Designing a minibinder against a Lysobacter DUF4189 protein

A tyrosine stands out at the head of a loop of mostly small residues in the DUF4189 domain-containing protein of Lysobacter. This loop, a short threonine-glycine turn and the neighbouring strands formed the site for a helical minibinder of 65 residues. All structures and binding outcomes described here were computed by a predictive model, not measured.

Target sequence: MRRYRRRFFLFLLCASTQASGEGKCPEGYYQAPGPEQGVINCLPRSTSTDNTEPQDGGPRWASRWGAIAFDYGVSNVGLGIAVASSSKRRAKSAALADCRAKGGLDCRVNLIYDNQCAVVIAATGYSRAHGGATTEIAAQRGMELCKAEGFDNCQVYYKACSLPEQIQ

Starting binder: NKEKEAFDVMVKMGGFIQFMEEKDKPSGKKFLKALEEKLKKGEITPEEGQKLAQEYKIEYKKKQQ

The predicted pose of the binder on its target:
């Protein structure tokens, strides 16, 4: 039991637990510097190590965007969703279109994300979208926040990733 | 099962949740807990619950003017 508590405090405890590491991207990806400080940016690994992207003759990858829209009109819709879109603008438009096609009355984008994963955490009177390097990391953080606000029925309602796709 | 059905209705009210968090988070939470209980007991249908939430939002906006 001490090893569980020390994982919050002791770097390199070498715990055998399967706790997700911060900034750890999904299998086949690594966390790279984003366009801004603190932005999650999962890029593909070329060989299972953190290599720079190969050039001439090697695989090429394109960023992918996702978006989550909510209906503020209190309908029976749930979420408007876009994943793996080629641009921020297309993700936004697709999530709004999806929300409206499902019958949304006042659809608005809540989260736009790229090269990462996202979740929606829900409870009675609570709904929040979170980004993260993996759905597990985003969910863990989102669940902690939901519980810290005093909700007792917090759940992961939605999860998805929009990670770079190979175009070559 | 009515408990799962009631929760699914509550989750679909994400926009109402966001609206009330900006305006009066305790009131929104209290309203939704009462609504969920009515749904669990079968006292209202999902459609009636959504209508009540929409009416609550409309009335709340009128007080803000």
């Amino acid at each position: 039991m001490r090893r569980y508590r020390r994982r919050f405090f002791l770097f390199l405890l070498c715990a055998s637990t399967q706790a997700s590491g911060e900034g750890k991207c999904p299998e086949g990806y690594y966390q790279a510097p984003g366009p801004e400080q603190g932005v999650i940016n999962c890029l593909p690994r070329s060989t299972s190590t953190d290599n720079t992207e190969p050039q001439d003759g090697g695989p090429r990858w394109a960023s992918r965007w996702g978006a989550i829209a909510f209906d503020y009109g209190v309908s029976n819709v749930g979420l408007g969703i876009a994943v793996a879109s080629s641009s921020k603008r297309r993700a936004k438009s697709a999530a709004l279109a999806d929300c409206r096609a499902k019958g949304g009355l006042d659809c608005r984008v809540n989260l736009i994300y790229d090269n990462q994963c996202a979740v929606v955490i829900a409870a009675t009177g609570y709904s929040r979208a979170h980004g993260g390097a993996t759905t597990e990391i985003a969910a863990q953080r989102g669940m902690e926040l939901c519980k810290a606000e005093g909700f007792d029925n917090c759940q992961v309602y939605y999860k998805a990733c929009s990670l770079p796709e190979q175009i070559q | 099962n009515k408990e799962k059905e009631a929760f699914d209705v509550m989750v679909k009210m994400g926009g109402f949740i966001q609206f009330m968090e900006e305006k009066d988070k305790p009131s929104g939470k209290k309203f939704l807990k009462a609504l969920e209980e009515k749904l669990k007991k079968g006292e209202i249908t999902p459609e009636e619950g959504q209508k009540l939430a929409q009416e609550y939002k409309i009335e709340y906006k009128k007080k803000q003017q």

Each variant was made from, and compared with, the parent sequence, meaning the best design up to that point. Residues numbered up to 65 below belong to the binder, and higher numbers, such as the loop tyrosine Y72, belong to the target.

1. M10→H, in the first helix, had a negative predicted effect. The methionine had rested against target T124, whereas the histidine variant could not be placed reliably. A polar ring was probably a poor substitute for a flexible, nonpolar chain beside this turn.

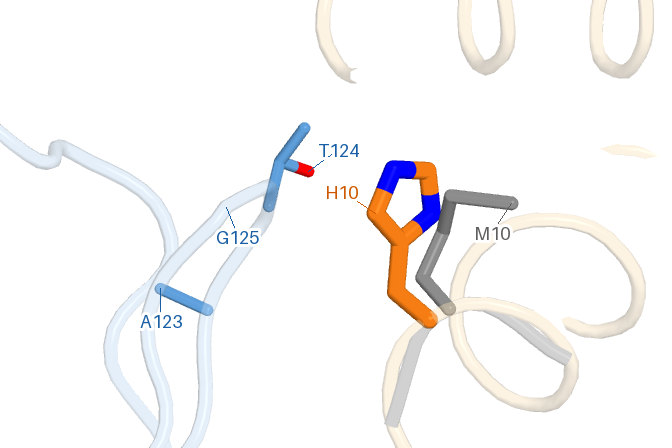
M10→H near target A123, T124 and G125, with the old side chain in gray, the new one in orange and target residues in blue. Only one of the repeated predictions is pictured each time, with dashes for its possible hydrogen bonds; the text follows the consensus of the predictions, so the two can differ.

2. For G14→T, further along the same helix, the predicted effect was positive, and the mutation was kept. Glycine had grazed target F70 and S127, and threonine merely grazed S127, so local contacts did not explain the gain. Elsewhere, binder K25 left the like charge of target R128, which may have helped, although F16 and L32 lost their contacts with target V74 and G125, respectively.

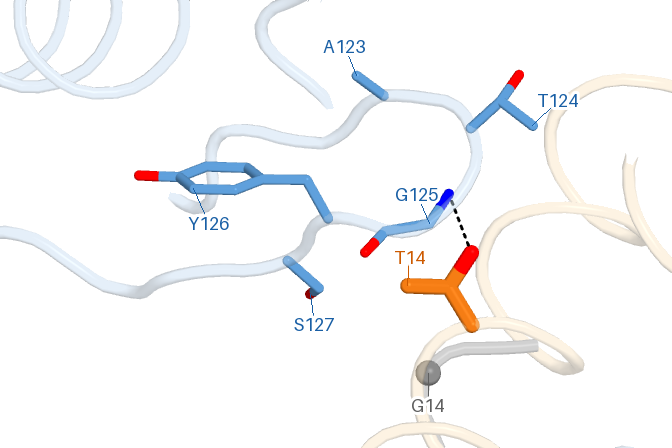
G14→T beside target A123 to S127, with the old binder laid onto the new pose.

3. K57→Y, in the third helix, gave a negative predicted effect. Lysine had lain against target V74, and tyrosine reached both V74 and Y72. The added aromatic contact did not make a better design, and the contacts offered no clear reason why.

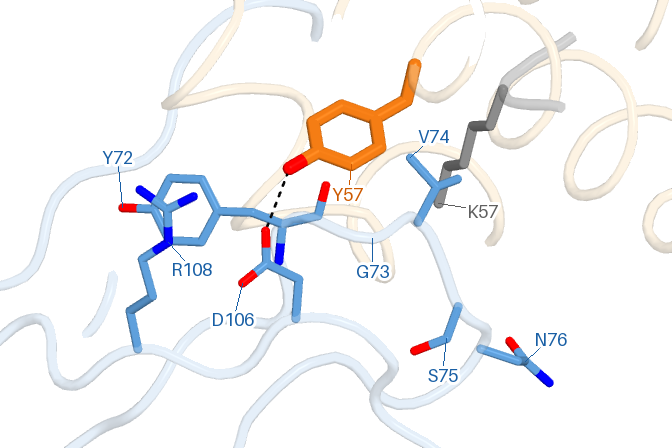
K57→Y beside the target loop from Y72 to N76.

4. The predicted effect of F7→V + T14→G, both in the first helix, was strongly negative. F7 had covered target A122 and Q155, T14 had brushed S127, and without them no dependable binding arrangement emerged. Valine may have been too short to span those strand residues, but the variant also undid the earlier gain at position 14, so the blame could not be divided.

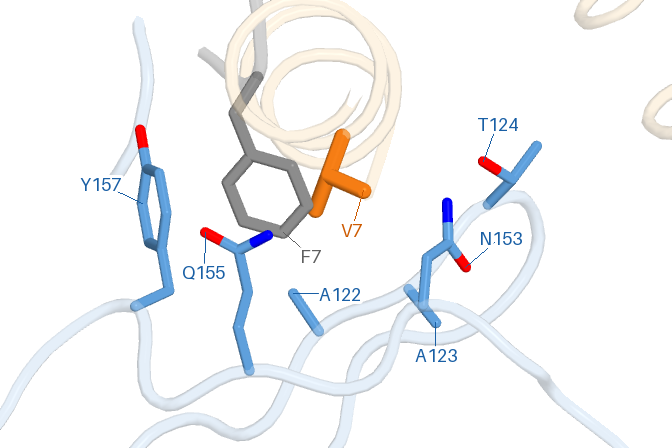
F7→V near target A122, Q155 and Y157.

5. F7→Y + K57→G also had a strongly negative predicted effect. In the parent sequence, F7 met target A122 and Q155 while K57 met V74; the variant's placement was uncertain. A hydroxyl is costly to bury without a partner, and glycine tends to loosen a helix, so either mutation could have been responsible.

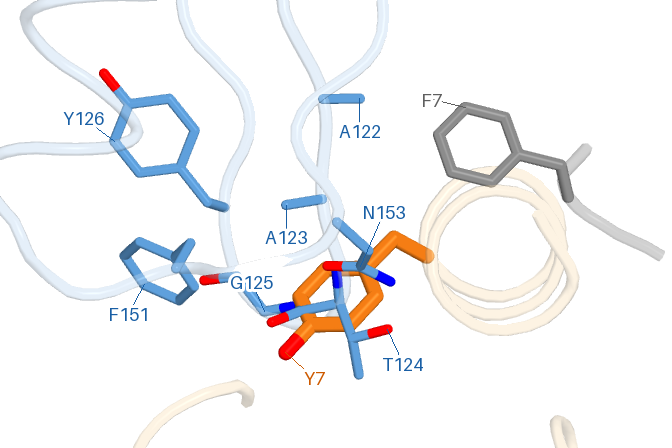
F7→Y near target A122, A123 and N153, with the variant laid onto the earlier design's pose.

6. With A53→Y, in the third helix, the predicted effect was large and negative. Alanine had made no lasting contact with the target, yet tyrosine left the model unable to settle on a complex. The large ring may have crowded the binder's own helices or the nearby target loop.

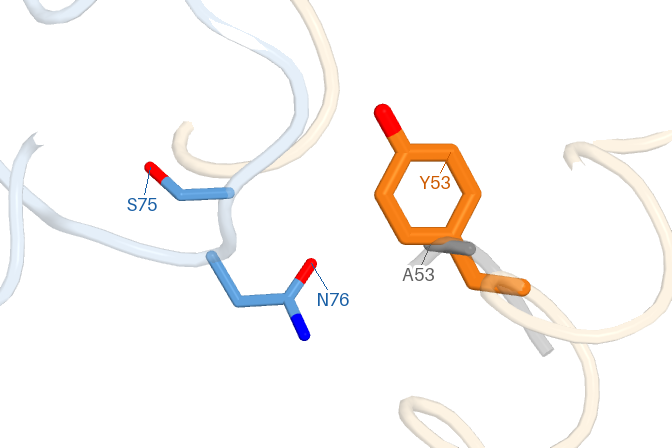
A53→Y near target S75 and N76.

7. M10→L + Q18→F, both in the first helix, produced a positive predicted effect and entered the parent sequence. Leucine preserved the contact with target T124. Phenylalanine gave up glutamine's hydrogen bond to the S127 backbone and only skimmed N110. Meanwhile, binder F16 settled against target Y72, and F19 gained a backbone hydrogen bond to Y72 and contact with R108. The benefit may have come through these neighbours, but neither mutation could be credited alone.

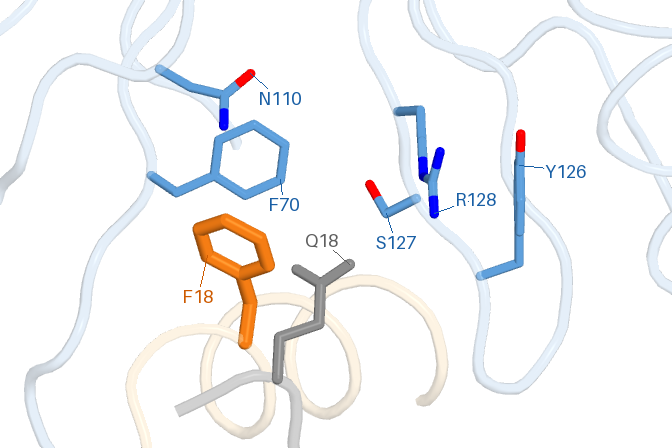
Q18→F among target F70, N110, Y126 and S127.

8. F7→R was strongly negative in its predicted effect. The phenyl ring had lain across target A122, A123, Q155 and Y157, and arginine replaced this packing with a hydrogen bond to Q155. A new bond from binder K57 to the target S75 backbone did not compensate. This single mutation suggested that the strand surface preferred a broad, nonpolar side chain to a charged one.

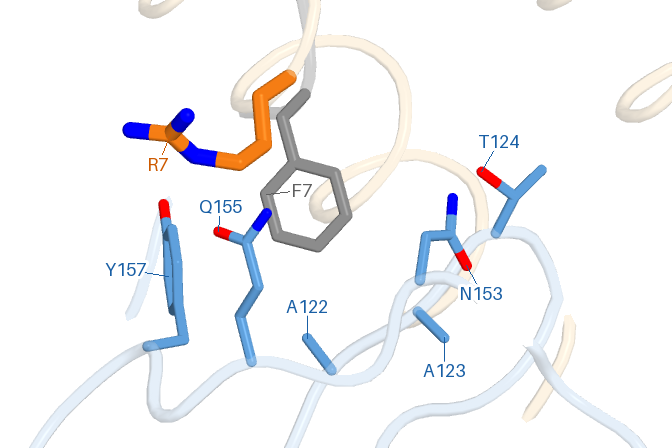
F7→R beside target A122, A123, Q155 and Y157.

9. The predicted effect of F19→G, late in the first helix, was positive, and glycine was carried forward. Phenylalanine's contacts with target Y72 and R108, including the backbone hydrogen bond, dwindled to a faint touch on Y72. Binder K61 also lost its hold on Y72 and its salt bridge to D106. However, F18 now lay against target Y126 and S127, so removing one ring may have let the adjacent ring seat better.

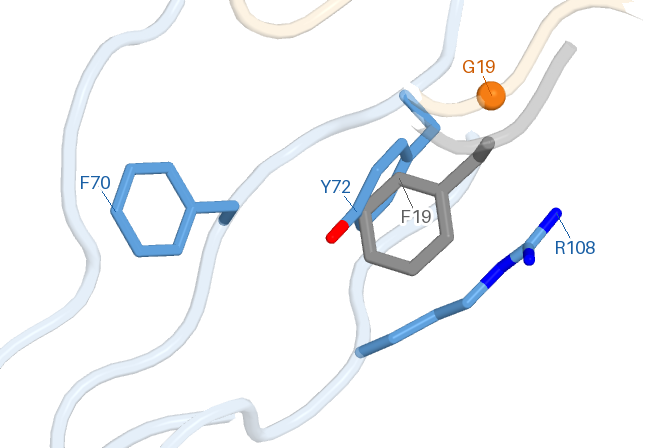
F19→G near target F70, Y72 and R108.

10. G15→I, also in the first helix, had a positive predicted effect and was retained. Where glycine had scarcely reached target Y72, isoleucine fitted against F70, Y72 and G78, and binder D8 gained contact with Y157. The branched hydrocarbon probably filled a vacant space beside the target's aromatic rings, and it may have steadied the helix too.

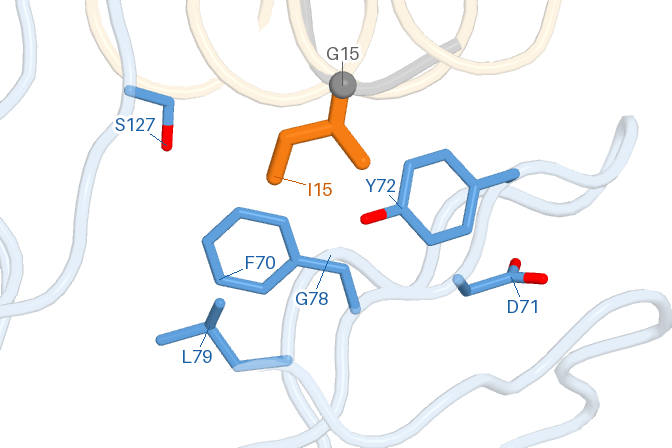
G15→I among target F70, Y72 and G78.

11. For L32→T, in the second helix, the predicted effect was strongly negative. Leucine had pressed against target T124, which the shorter, more polar threonine hardly reached. Binder E36 gained a hydrogen bond to N153, while Q50 lost contact with N76. Leucine's nonpolar bulk seemed important for covering the turn, and perhaps for the binder's own core.

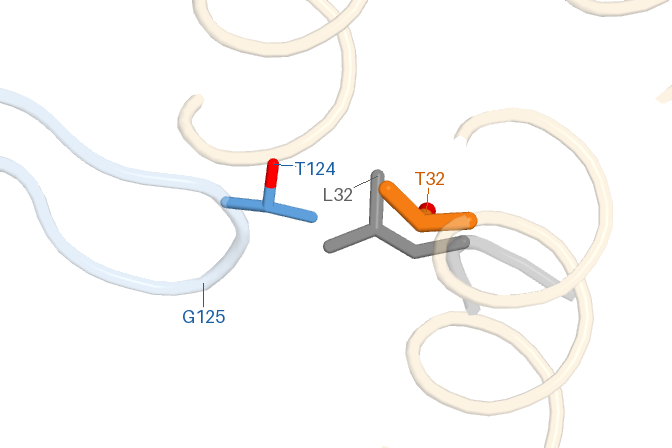
L32→T beside target T124 and G125.

12. D8→N + T14→Y, in the first helix, brought a large negative predicted effect. D8 had touched and hydrogen-bonded to target Y157, while T14 had by now nestled against G125 and Y126, bonding to the G125 backbone. The variant had no trustworthy placement. Tyrosine may have been too large for the turn, though the loss of aspartate's charge could also have mattered.

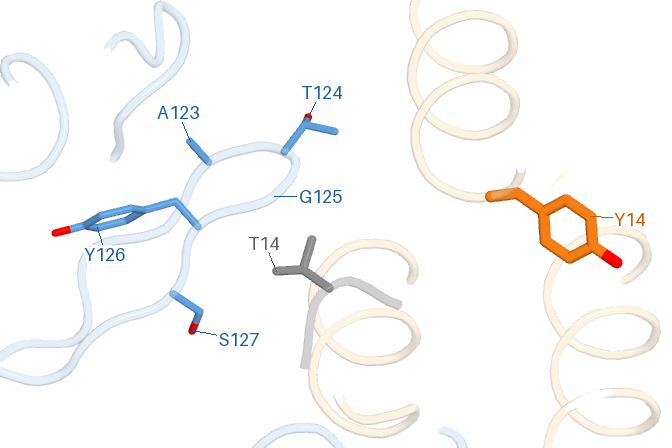
T14→Y near target G125 and Y126, with the variant laid onto the earlier design's pose.

13. K57→S was neutral in its predicted effect, and the parent sequence stood. Serine kept lysine's contact with target V74 and added a hydrogen bond to N76, amid mixed gains and losses elsewhere. A long, positively charged side chain was apparently unnecessary at this third-helix position.

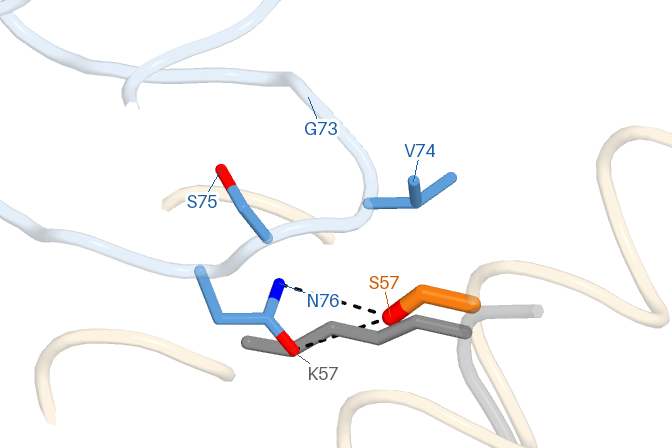
K57→S beside target V74, S75 and N76.

14. K12→A, in the first helix, made no appreciable predicted difference and was not adopted. Lysine had stretched along target N76, V77 and G78, whereas alanine reached just N76. Binder V11, F16 and F18 also lost contact with A122, V74 and Y72, respectively. Alanine's strong preference for helices may have offset these losses.

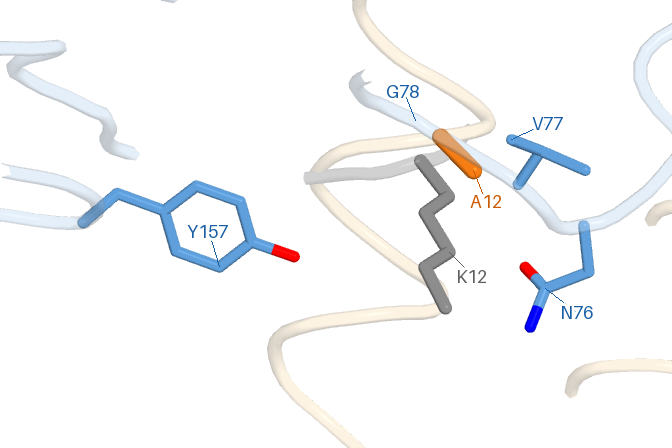
K12→A near target N76, V77 and G78.

15. The predicted effect of F18→Y was neutral, so phenylalanine stayed. Both rings lay against target Y72, Y126 and S127. Tyrosine added a hydrogen bond to the S127 backbone, while binder F16 lost contact with V74. The shared ring probably did the useful work, since a new hydrogen bond often just replaces one made with water.

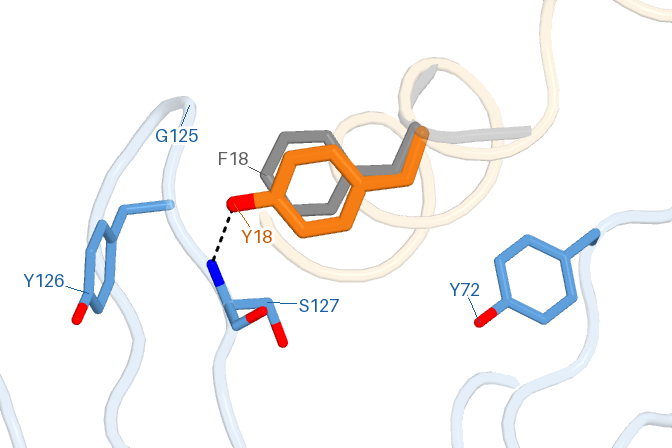
F18→Y among target Y72, Y126 and S127, with the old binder laid onto the new pose.

16. V11→F + E36→K, in the first and second helices, had a strongly negative predicted effect. Phenylalanine kept valine's contacts with target A122 and Y157 and extended to L79. Lysine still touched T124 but lacked glutamate's hydrogen bond to it. The binder shifted on the target, and Q50 parted from N76. Extra bulk, charge reversal or both could have caused the decline.

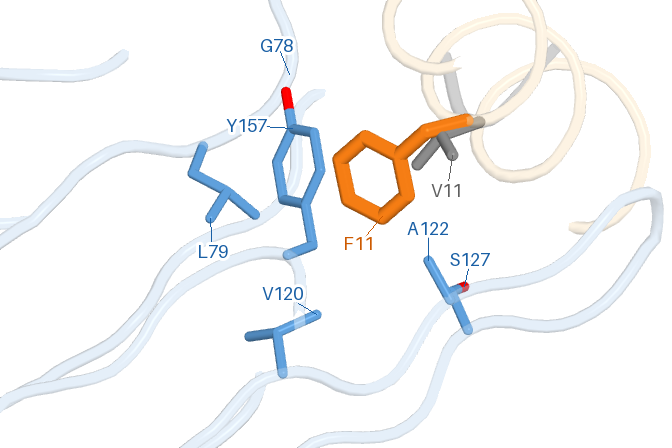
V11→F near target L79, A122 and Y157.

17. Q54→M, in the third helix, left the prediction essentially unchanged and was set aside. A hydrogen bond to the target V74 backbone gave way to packing against V74 and S75, and binder D8 no longer leaned on Y157. Polar and nonpolar contacts seemed to serve about equally at this part of the loop.

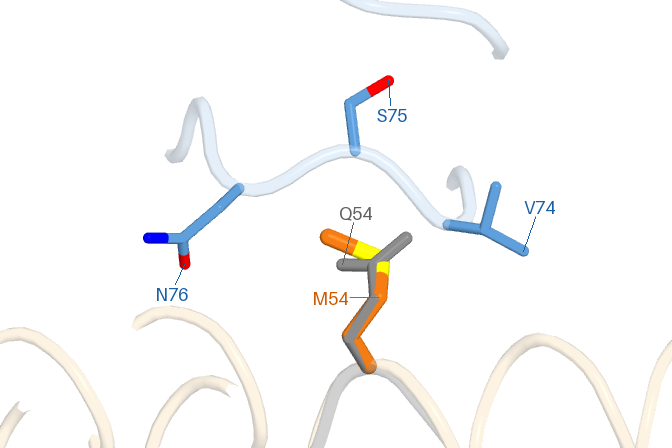
Q54→M beside target V74, S75 and N76, with the old binder laid onto the new pose.

18. With T14→Q, the predicted effect was negative. Glutamine retained threonine's contacts with target G125 and Y126, including the G125 backbone bond, and added hydrogen bonds to S127 and the backbones of A123 and Y126. Contacts alone therefore did not explain the result. Confining a longer, flexible polar chain may have cost more than the bonds returned.

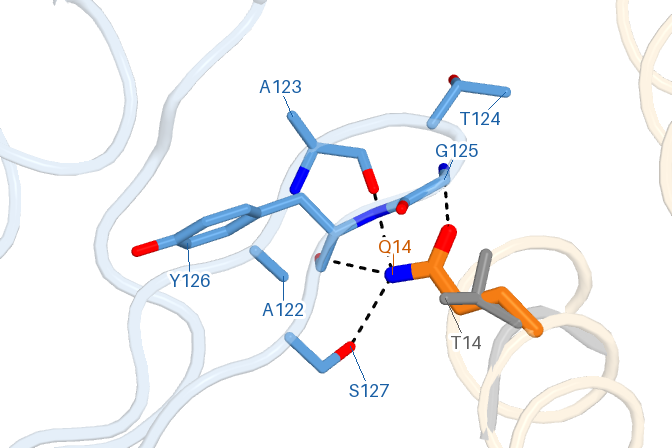
T14→Q alongside target A122 to S127.

19. L10→H had a strongly negative predicted effect. Leucine was only in light contact with target T124, yet histidine left the complex poorly defined, as it had when replacing methionine. The position appeared to need a nonpolar chain, possibly as much for the binder's own packing as for the interface.

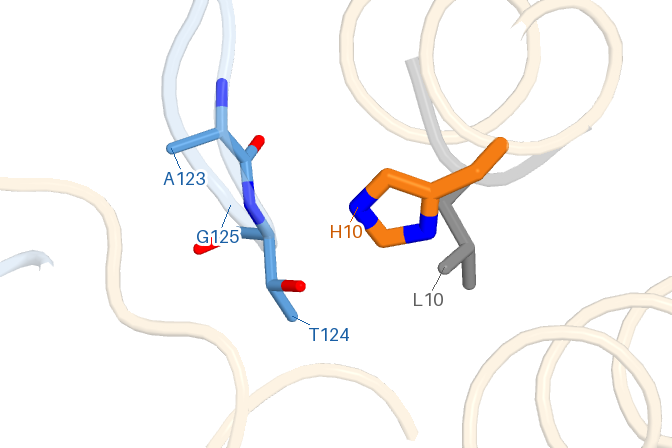
L10→H near target A123, T124 and G125.

The best design overall was variant 10, which carried M10→L + G14→T + G15→I + Q18→F + F19→G. It ranked far above the starting binder in the predictions, and its interface was modelled with confidence.

Final binder: NKEKEAFDVLVKMTIFIFGMEEKDKPSGKKFLKALEEKLKKGEITPEEGQKLAQEYKIEYKKKQQ

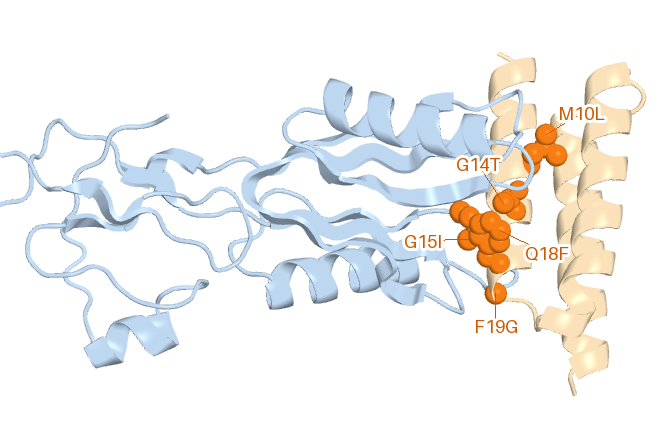
The whole final complex, with the target in pale blue, the binder in pale orange and side chains that differ from the start as orange spheres.

The predictions favored an interface carried mainly by a largely nonpolar face of the first helix. This meant phenylalanine at position 7 across target A122, A123, Q155 and Y157, isoleucine at 15 against F70, Y72 and G78, and a compact threonine at 14 bonded to the G125 backbone. Either phenylalanine or tyrosine served at 18, beside Y126 and S127, and glycine was preferred to phenylalanine at 19. Leucines at 10 and 32 suited the surroundings of target T124. Binder V11 and E36 were best retained, although they were only changed together. Positions 12, 54 and 57, along the target's V74 to G78 stretch, were more tolerant and accepted alanine, methionine and serine, respectively.

The predictions disfavored arginine at 7, histidine at 10, glutamine at 14, threonine at 32 and tyrosine at 53 or 57. Large rings at 11 and 14 were also suspect, though each appeared only in a double mutant. Across the site, side chains of fitting size and nonpolar character did more for predicted binding than additional hydrogen bonds.